# Mutating a nanobody against a VOC domain-containing protein

The starting design was a 118-residue nanobody, modelled against the strands and neighbouring loops of a VOC domain-containing protein. Nothing was measured experimentally; all structures and binding effects are computational predictions.

Target: MREYANQGKPVSEFKHVAPVFRVSDLDRSLSYYQSQLGFEVSFNHEGRYASVVRDGCHIHLKRASPPDRNQAAFEDEEHLDAYFEVHDAQDLASRLATAGATFSVPLRSQPYGKEFYVKDPDGYILGFVQSAVAQNT

Starting nanobody: QVQLVESGGGLVQAGGSLRLSCAASRSDVHLNLMGWYRQAPGKQRELVADIFDDGDIAYADSVKGRFTIARDNAKNTAYLQMNSLKPEDTAVYYCNALRRGRDVERLWGQGTQVTVSS

Computed backbone of the complex, before any changes:
């Protein structure tokens, strides 16, 4: 759609995104996201619904039966439930490994950048990528 | 702004019943959770019951089997049927809702007094 009803500058249509993950044990998930993934808990409703945040990136966690999914196939396919662009993948991977995060894909170099994947306690897979810097001018 | 409008409190004899209602002032917002907390004099506020928009319900152990929560998603309204009331149920009951956004926003009603006499 063309924007012509507004006489001023265009405004962005999206404000934010927050995935909502169904987790079987919210206390376990909150502990993992804080201690192993470095998120802060910004909201917790009675151990039933919570939000974690890091650098303005929110994930909502709802205590409920997780979706029926083929975890082995998802890991073999390198499926991602969320994807984060980061400034320094090597430093982050080292810090998360030291904190005890579970990796489904260890740090590796690809033509598009450096990346790694971690799993949360319910098997959700989070990818982190440092985009490759274009060579030369 | 979204306001929660509560009704249904009052004085009742032990063994009696009351029905609390809580309606959001707007139907054009998404409240993914509605419920009640209560606070008796000298005690901390505690969860009584809540219900997600998909029908998932939680009750405090002290009210299970006596209280029933329900909601009408189209009207953003929740109901708490309180049966077999006991003097220890005496408290101010606060409607509570969660509004989903980037983070989660908690909304509170003004509170409704429930007094159960013997």
């Amino acid at each position: 759609m063309r924007e012509y009803a507004n006489q001023g500058k265009p405004v962005s249509e999206f404000k934010h995104v927050a995935p909502v993950f169904r987790v079987s044990d919210l206390d376990r998930s909150l502990s993992y996201y804080q201690s192993q993934l470095g998120f802060e808990v910004s909201f917790n409703h009675e151990g039933r619904y919570a939000s974690v945040v890091r650098d303005g990136c929110h994930i909502h966690l709802k205590r409920a039966s997780p979706p029926d999914r083929n975890q082995a196939a998802f890991e073999d396919e390198e499926h991602l439930d969320a994807y984060f662009e980061v400034h320094d993948a090597q430093d982050l991977a080292s810090r998360l490994a030291t904190a005890g995060a579970t990796f489904s894909v260890p740090l590796r170099s690809q033509p598009y950048g450096k990346e790694f994947y971690v799993k949360d306690p319910d098997g959700y897979i989070l990818g982190f990528v440092q985009s490759a810097v274009a060579q030369n001018t | 702004q979204v306001q929660l409008v509560e009704s249904g409190g009052g004085l009742v004899q032990a063994g009696g019943s009351l029905r609390l209602s809580c309606a959001a002032s707007r139907s054009d917002v998404h409240l993914n959770l509605m419920g009640w907390y209560r606070q008796a004099p000298g005690k901390q506020r505690e969860l009584v019951a809540d219900i997600f928009d998909d029908g998932d319900i939680a009750y405090a152990d002290s009210v299970k089997g006596r209280f029933t929560i329900a909601r009408d998603n189209a009207k953003n309204t929740a109901y708490l049927q309180m049966n077999s009331l006991k003097p220890e149920d005496t408290a101010v009951y606060y409607c509570n809702a969660l509004r989903r956004g980037r983070d989660v926003e908690r909304l509170w009603g003004q509170g409704t007094q429930v007094t159960v006499s013997s």

Numbering is sequential along each chain, not by an antibody scheme. In CDR2, D50 and D56 formed salt bridges with target R48, D54 paired with target K62, and F52 lay against target R48, Y49 and K62. CDR3 covered target F43, H45 and Y49, while L33 in CDR1 and framework residues Y37 and L47 met target H45 or E46. Each mutant was built on the baseline, meaning the best design so far.

## 1. R100L

The R100L mutant was predicted to roughly match the baseline in binding. In CDR3, arginine's hydrogen bond to target Y49 gave way to leucine packing against the same residue. Elsewhere, binder D56 gained a salt bridge to target K62 and binder D103 lost its contacts. These changes may have cancelled out, and the baseline stayed.

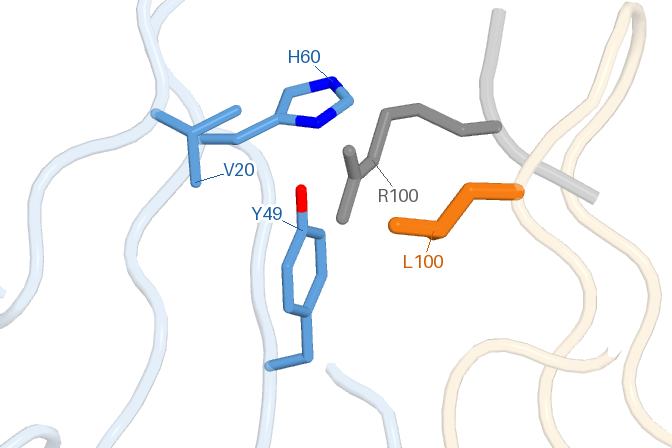
R100L near target V20, Y49 and H60, with the old side chain gray, the new one orange and target residues blue. These views use one predicted model apiece and draw its polar contacts as dashes; only those that persist from model to model count as bonds in the text.

## 2. F52Y + N96S

The sequence containing F52Y + N96S was predicted to bind more loosely. F52 had been nestled against target R48, Y49 and K62, whereas N96 in CDR3 only grazed target H45. The mutant had no reliable pose, and this pair alone could not show which mutation was responsible.

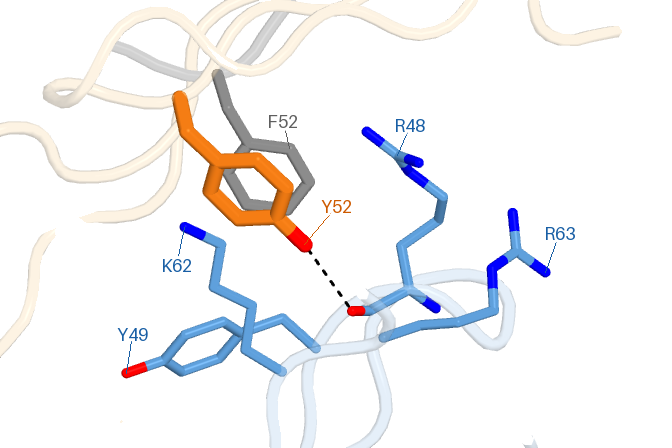
F52Y with target R48, Y49, K62 and R63.

## 3. F52Y

On its own, F52Y engaged the target less strongly than the baseline in the prediction, again without a dependable pose. It was therefore enough to do harm without N96S. Tyrosine adds only a hydroxyl, which perhaps lacked room or a hydrogen-bond partner among the target side chains around the ring.

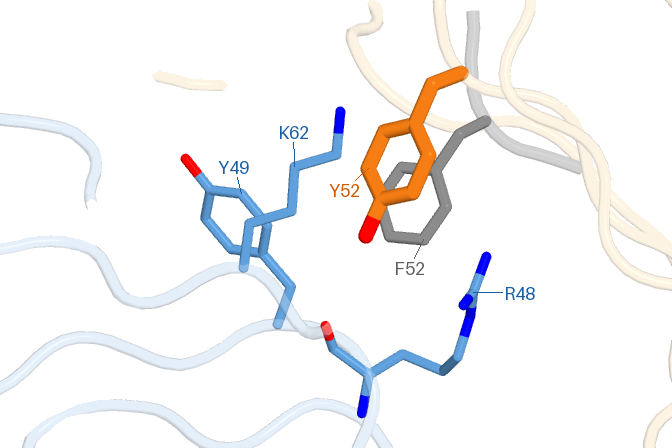
F52Y beside target R48, Y49 and K62.

## 4. D50Y + D56S + A58L

The predicted affinity of D50Y + D56S + A58L sank far below the baseline. All three CDR2 positions had contacted target R48, and D50 had also hydrogen-bonded to target H45. Removing both salt bridges while adding bulk nearby plausibly explains why no convincing pose emerged, though the mutations were not separated.

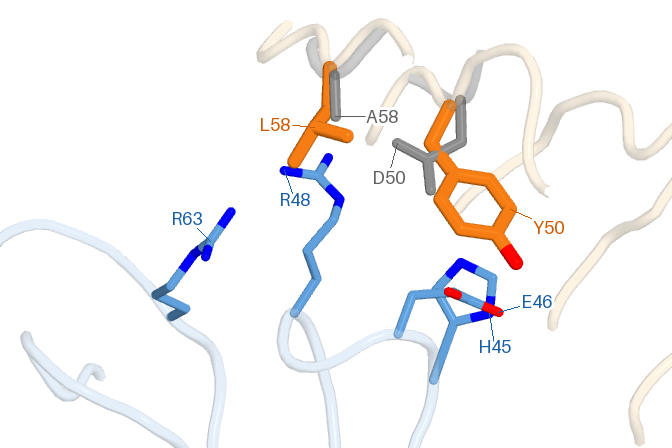
D50Y and A58L overlaid on the baseline pose, with target H45, E46, R48 and R63.

## 5. D56Y + A97V + R106H

With D56Y + A97V + R106H installed, the nanobody was predicted to be a better binder, and it became the baseline. Position 56 gave up its salt bridge to target R48, and the tyrosine reached a target loop, packing against A64 and hydrogen-bonding to S65, including its backbone. In CDR3, V97 brushed target H45, where alanine had made no steady contact. H106 kept arginine's hydrogen bond to target H45 and packed there instead of against F43.

The pose also shifted. Binder L33 moved from target H45 to R48, framework W108 met target E46, and binder R102 ended up near the like charge of target K15. No single mutation could be credited from this result.

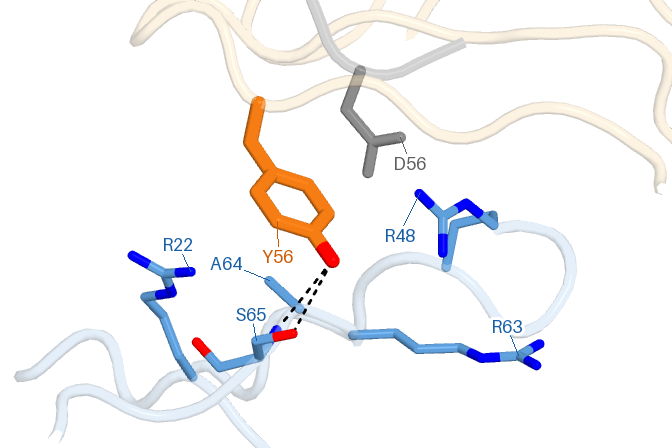
D56Y with target R22, R48, R63, A64 and S65.

## 6. Y56D

The Y56D reversion was predicted to underperform the baseline by a wide margin, and its placement was uncertain. Aspartate is much shorter than tyrosine and presumably could not reproduce the contacts with target A64 and S65. With V97 and H106 present, the tyrosine clearly mattered, so it stayed.

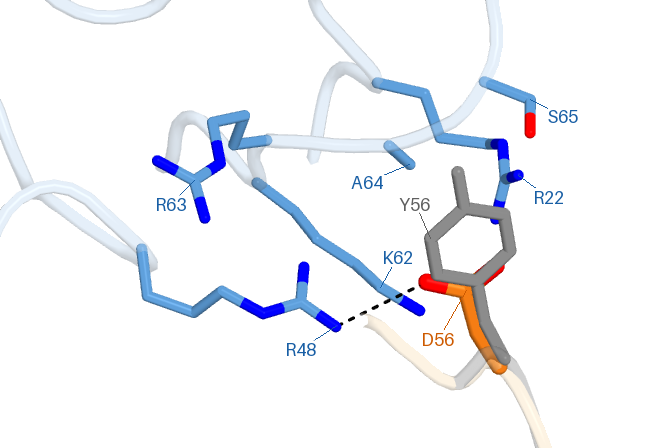
Y56D with target R22, R48, K62, R63, A64 and S65.

## 7. L33T

The sequence containing L33T bound far more loosely in the model. Leucine had rested against target R48, whose long side chain offers a nonpolar surface as well as a charge. Threonine is shorter, more polar and branched near the backbone, so it probably fitted that surface poorly. No trustworthy pose was found.

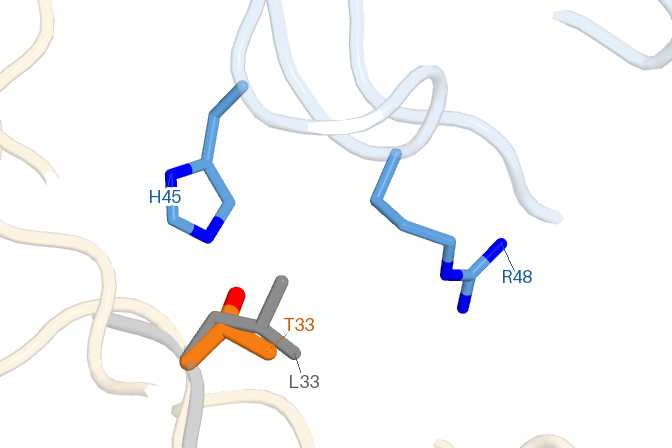
L33T overlaid on the baseline pose, with target H45 and R48.

## 8. F52Y + V97S

F52Y + V97S was predicted to engage the target much less strongly than the baseline, and it lacked a settled pose. Tyrosine again replaced the ring lying against target R48, Y49 and K62, consistent with its earlier penalty. V97 had only skimmed target H45, and any added cost from serine remained unknown.

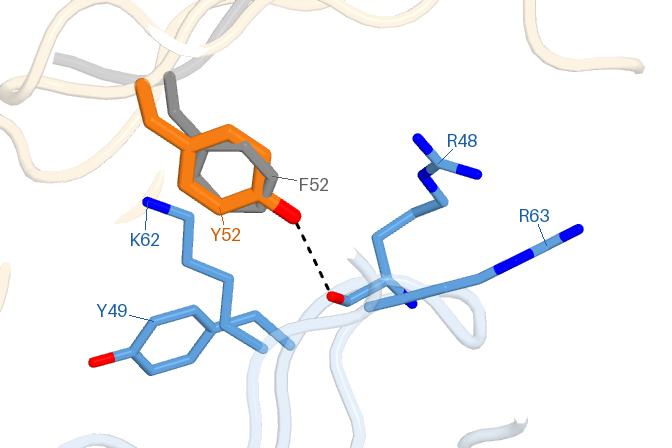
F52Y among target R48, Y49, K62 and R63.

## 9. F52I + R100K

The computed affinity of F52I + R100K fell far below the baseline, with no reliable placement. Isoleucine kept position 52 hydrophobic but lacked the flat aromatic face. Lysine kept the charge at 100 but lacked the guanidinium group of arginine, which had both packed against and hydrogen-bonded to target Y49. Either mutation could have contributed.

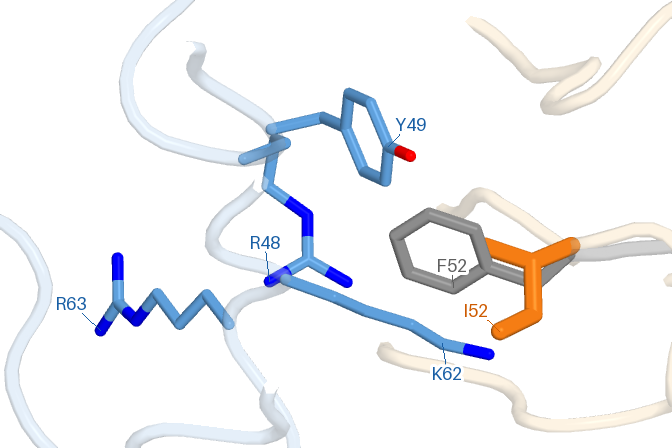
F52I overlaid on the baseline pose, with target R48, Y49, K62 and R63.

## 10. A58Y

With A58Y installed, the nanobody was predicted to bind better, giving a new baseline. Alanine had hardly reached target R48 in the shifted pose, whereas tyrosine packed against it. Binder L47 also gained contact with that arginine, while F52 lost it. Aromatic rings pair well with arginine, and fuller engagement of target R48 was the likely benefit.

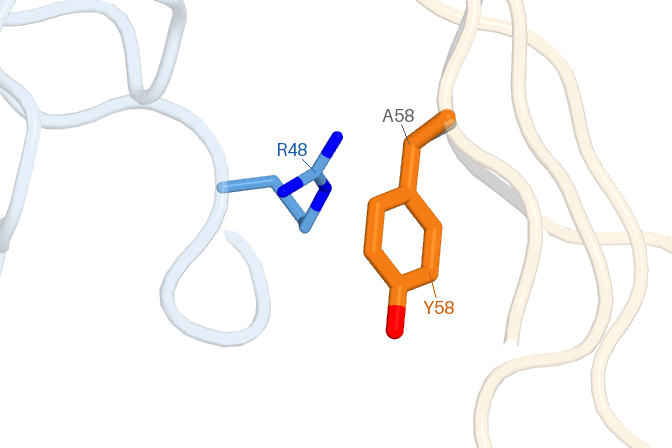
A58Y next to target R48.

## 11. L33I + V97P + R100D

The L33I + V97P + R100D mutant was predicted to fall far short of the baseline and had no credible pose. Isoleucine reshaped the side chain meeting target R48, proline restricted the backbone at the base of CDR3, and aspartate reversed a charge that by then only grazed target Y49. Their individual effects could not be untangled.

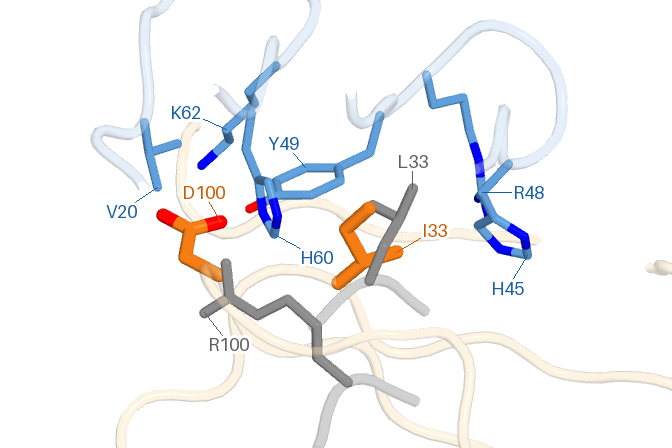
L33I and R100D with target V20, H45, R48, Y49, H60 and K62.

## 12. D50M + Y58R + L98M

The sequence containing D50M + Y58R + L98M was expected to bind far more loosely, and it could not be placed with confidence. It removed the remaining salt bridge to target R48 and put a positive charge where Y58 had touched that arginine, a plausible source of repulsion. It also replaced the CDR3 leucine lying against target H45 and Y49.

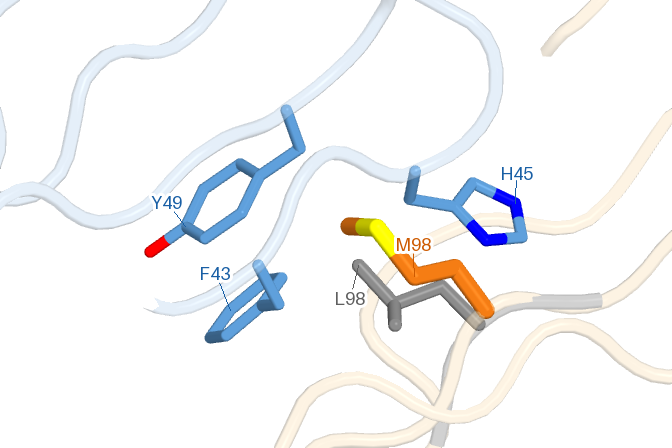
L98M overlaid on the baseline pose, with target F43, H45 and Y49.

## 13. R100L + R102Q

R100L + R102Q engaged the target more strongly in the prediction and became the baseline. Where R100 had just brushed target Y49, leucine packed against both F43 and Y49, and binder H106 gained contact with target F43 too. Neutral Q102 lightly touched target K15, removing the close pair of positive charges.

Better hydrophobic packing and reduced repulsion could both have helped. R100L alone had made little difference in the starting design, but neither mutation was isolated in this background.

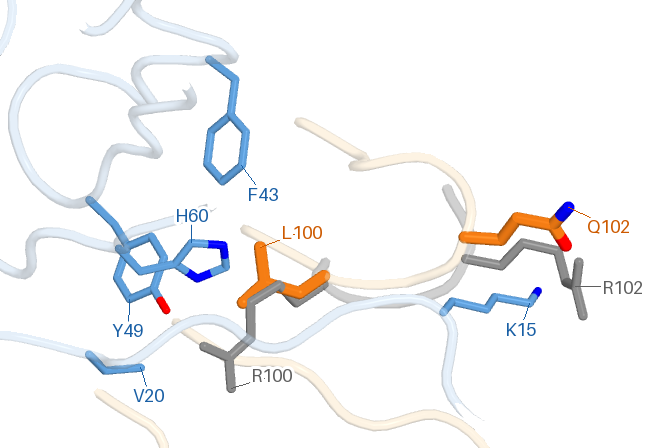
R100L and R102Q with target K15, V20, F43, Y49 and H60.

## 14. L33F

The predicted affinity of L33F dropped far below the baseline. Phenylalanine kept leucine's contact with target R48 and added one with H45, so the contacts do not explain the loss. Together with L33T, this suggested that the position needs leucine's particular size and shape.

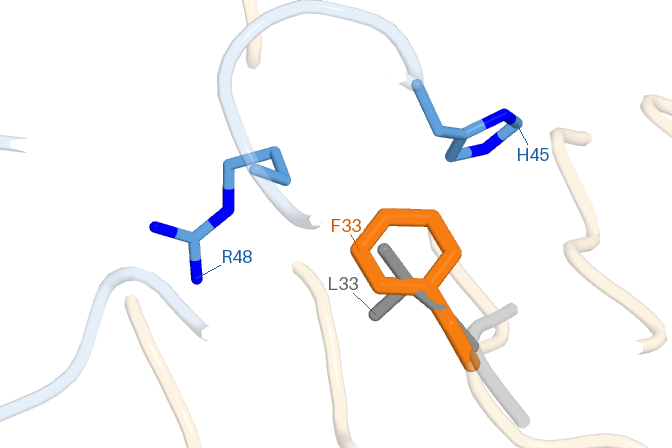
L33F with target H45 and R48.

## 15. D50N + Y56A

With D50N + Y56A installed, the nanobody was predicted to be a much poorer binder, with no well-defined pose. Asparagine preserved aspartate's shape but removed the charge paired with target R48. Alanine removed the ring and hydroxyl that had reached target A64 and S65. Since replacing Y56 had already been costly, the effect of D50N remained unresolved.

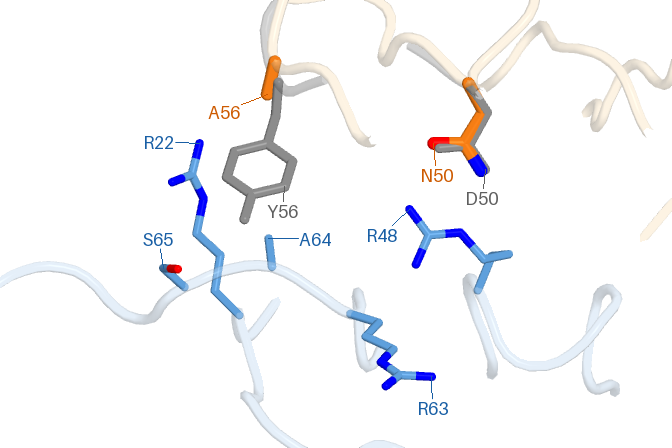
Y56A and D50N overlaid on the baseline pose, with target R22, R48, R63, A64 and S65.

## 16. Y58S

The Y58S mutant was predicted to bind about as well as the baseline, which kept its tyrosine. Serine exchanged packing against target R48 for a hydrogen bond to it. A large ring was apparently unnecessary here, provided the side chain engaged the arginine in some favorable way.

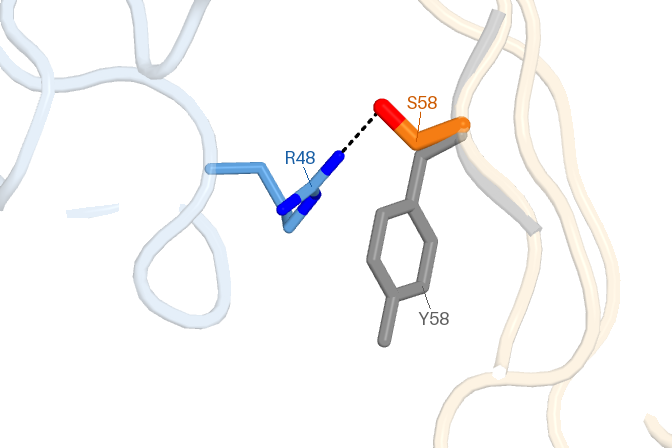
Y58S next to target R48.

## The best design and what this target wants

The best design was mutant 13, carrying D56Y + A58Y + A97V + R100L + R102Q + R106H. It had a confidently modelled interface and was predicted to bind far better than the starting nanobody.

Final sequence: QVQLVESGGGLVQAGGSLRLSCAASRSDVHLNLMGWYRQAPGKQRELVADIFDDGYIYYADSVKGRFTIARDNAKNTAYLQMNSLKPEDTAVYYCNVLRLGQDVEHLWGQGTQVTVSS

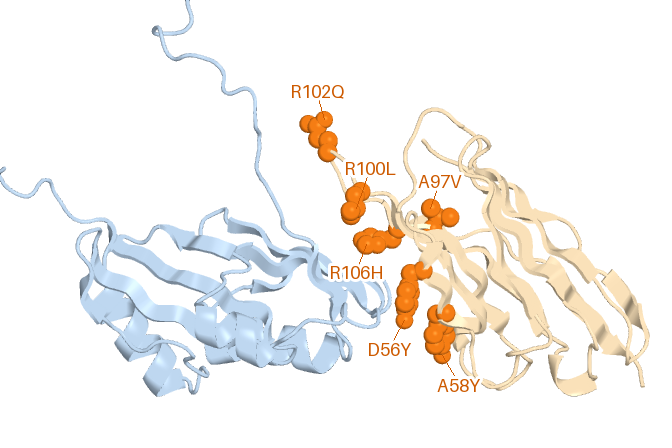
The final complex, with the target pale blue, the binder pale orange and side chains that differ from the start as orange spheres.

The predictions favor surrounding target R48 with leucine at binder position 33, an acid at 50, and tyrosine or serine at 58. They also favor phenylalanine at 52 against target Y49 and K62, and tyrosine at 56 reaching target A64 and S65. Binder D54, never mutated, paired with target R22 and K62, while framework Y37 and W108 covered target E46.

In CDR3, the favored combination put L98, L100, V104 and H106 over the target's F43, H45 and Y49, with N96 and H106 hydrogen-bonding to H45 and a neutral residue at 102 near target K15.

The predictions argue most directly against threonine or phenylalanine at 33, tyrosine at 52, and a return to aspartate at 56. Losing the charge at 50 also looked risky, although that was only tried alongside other mutations.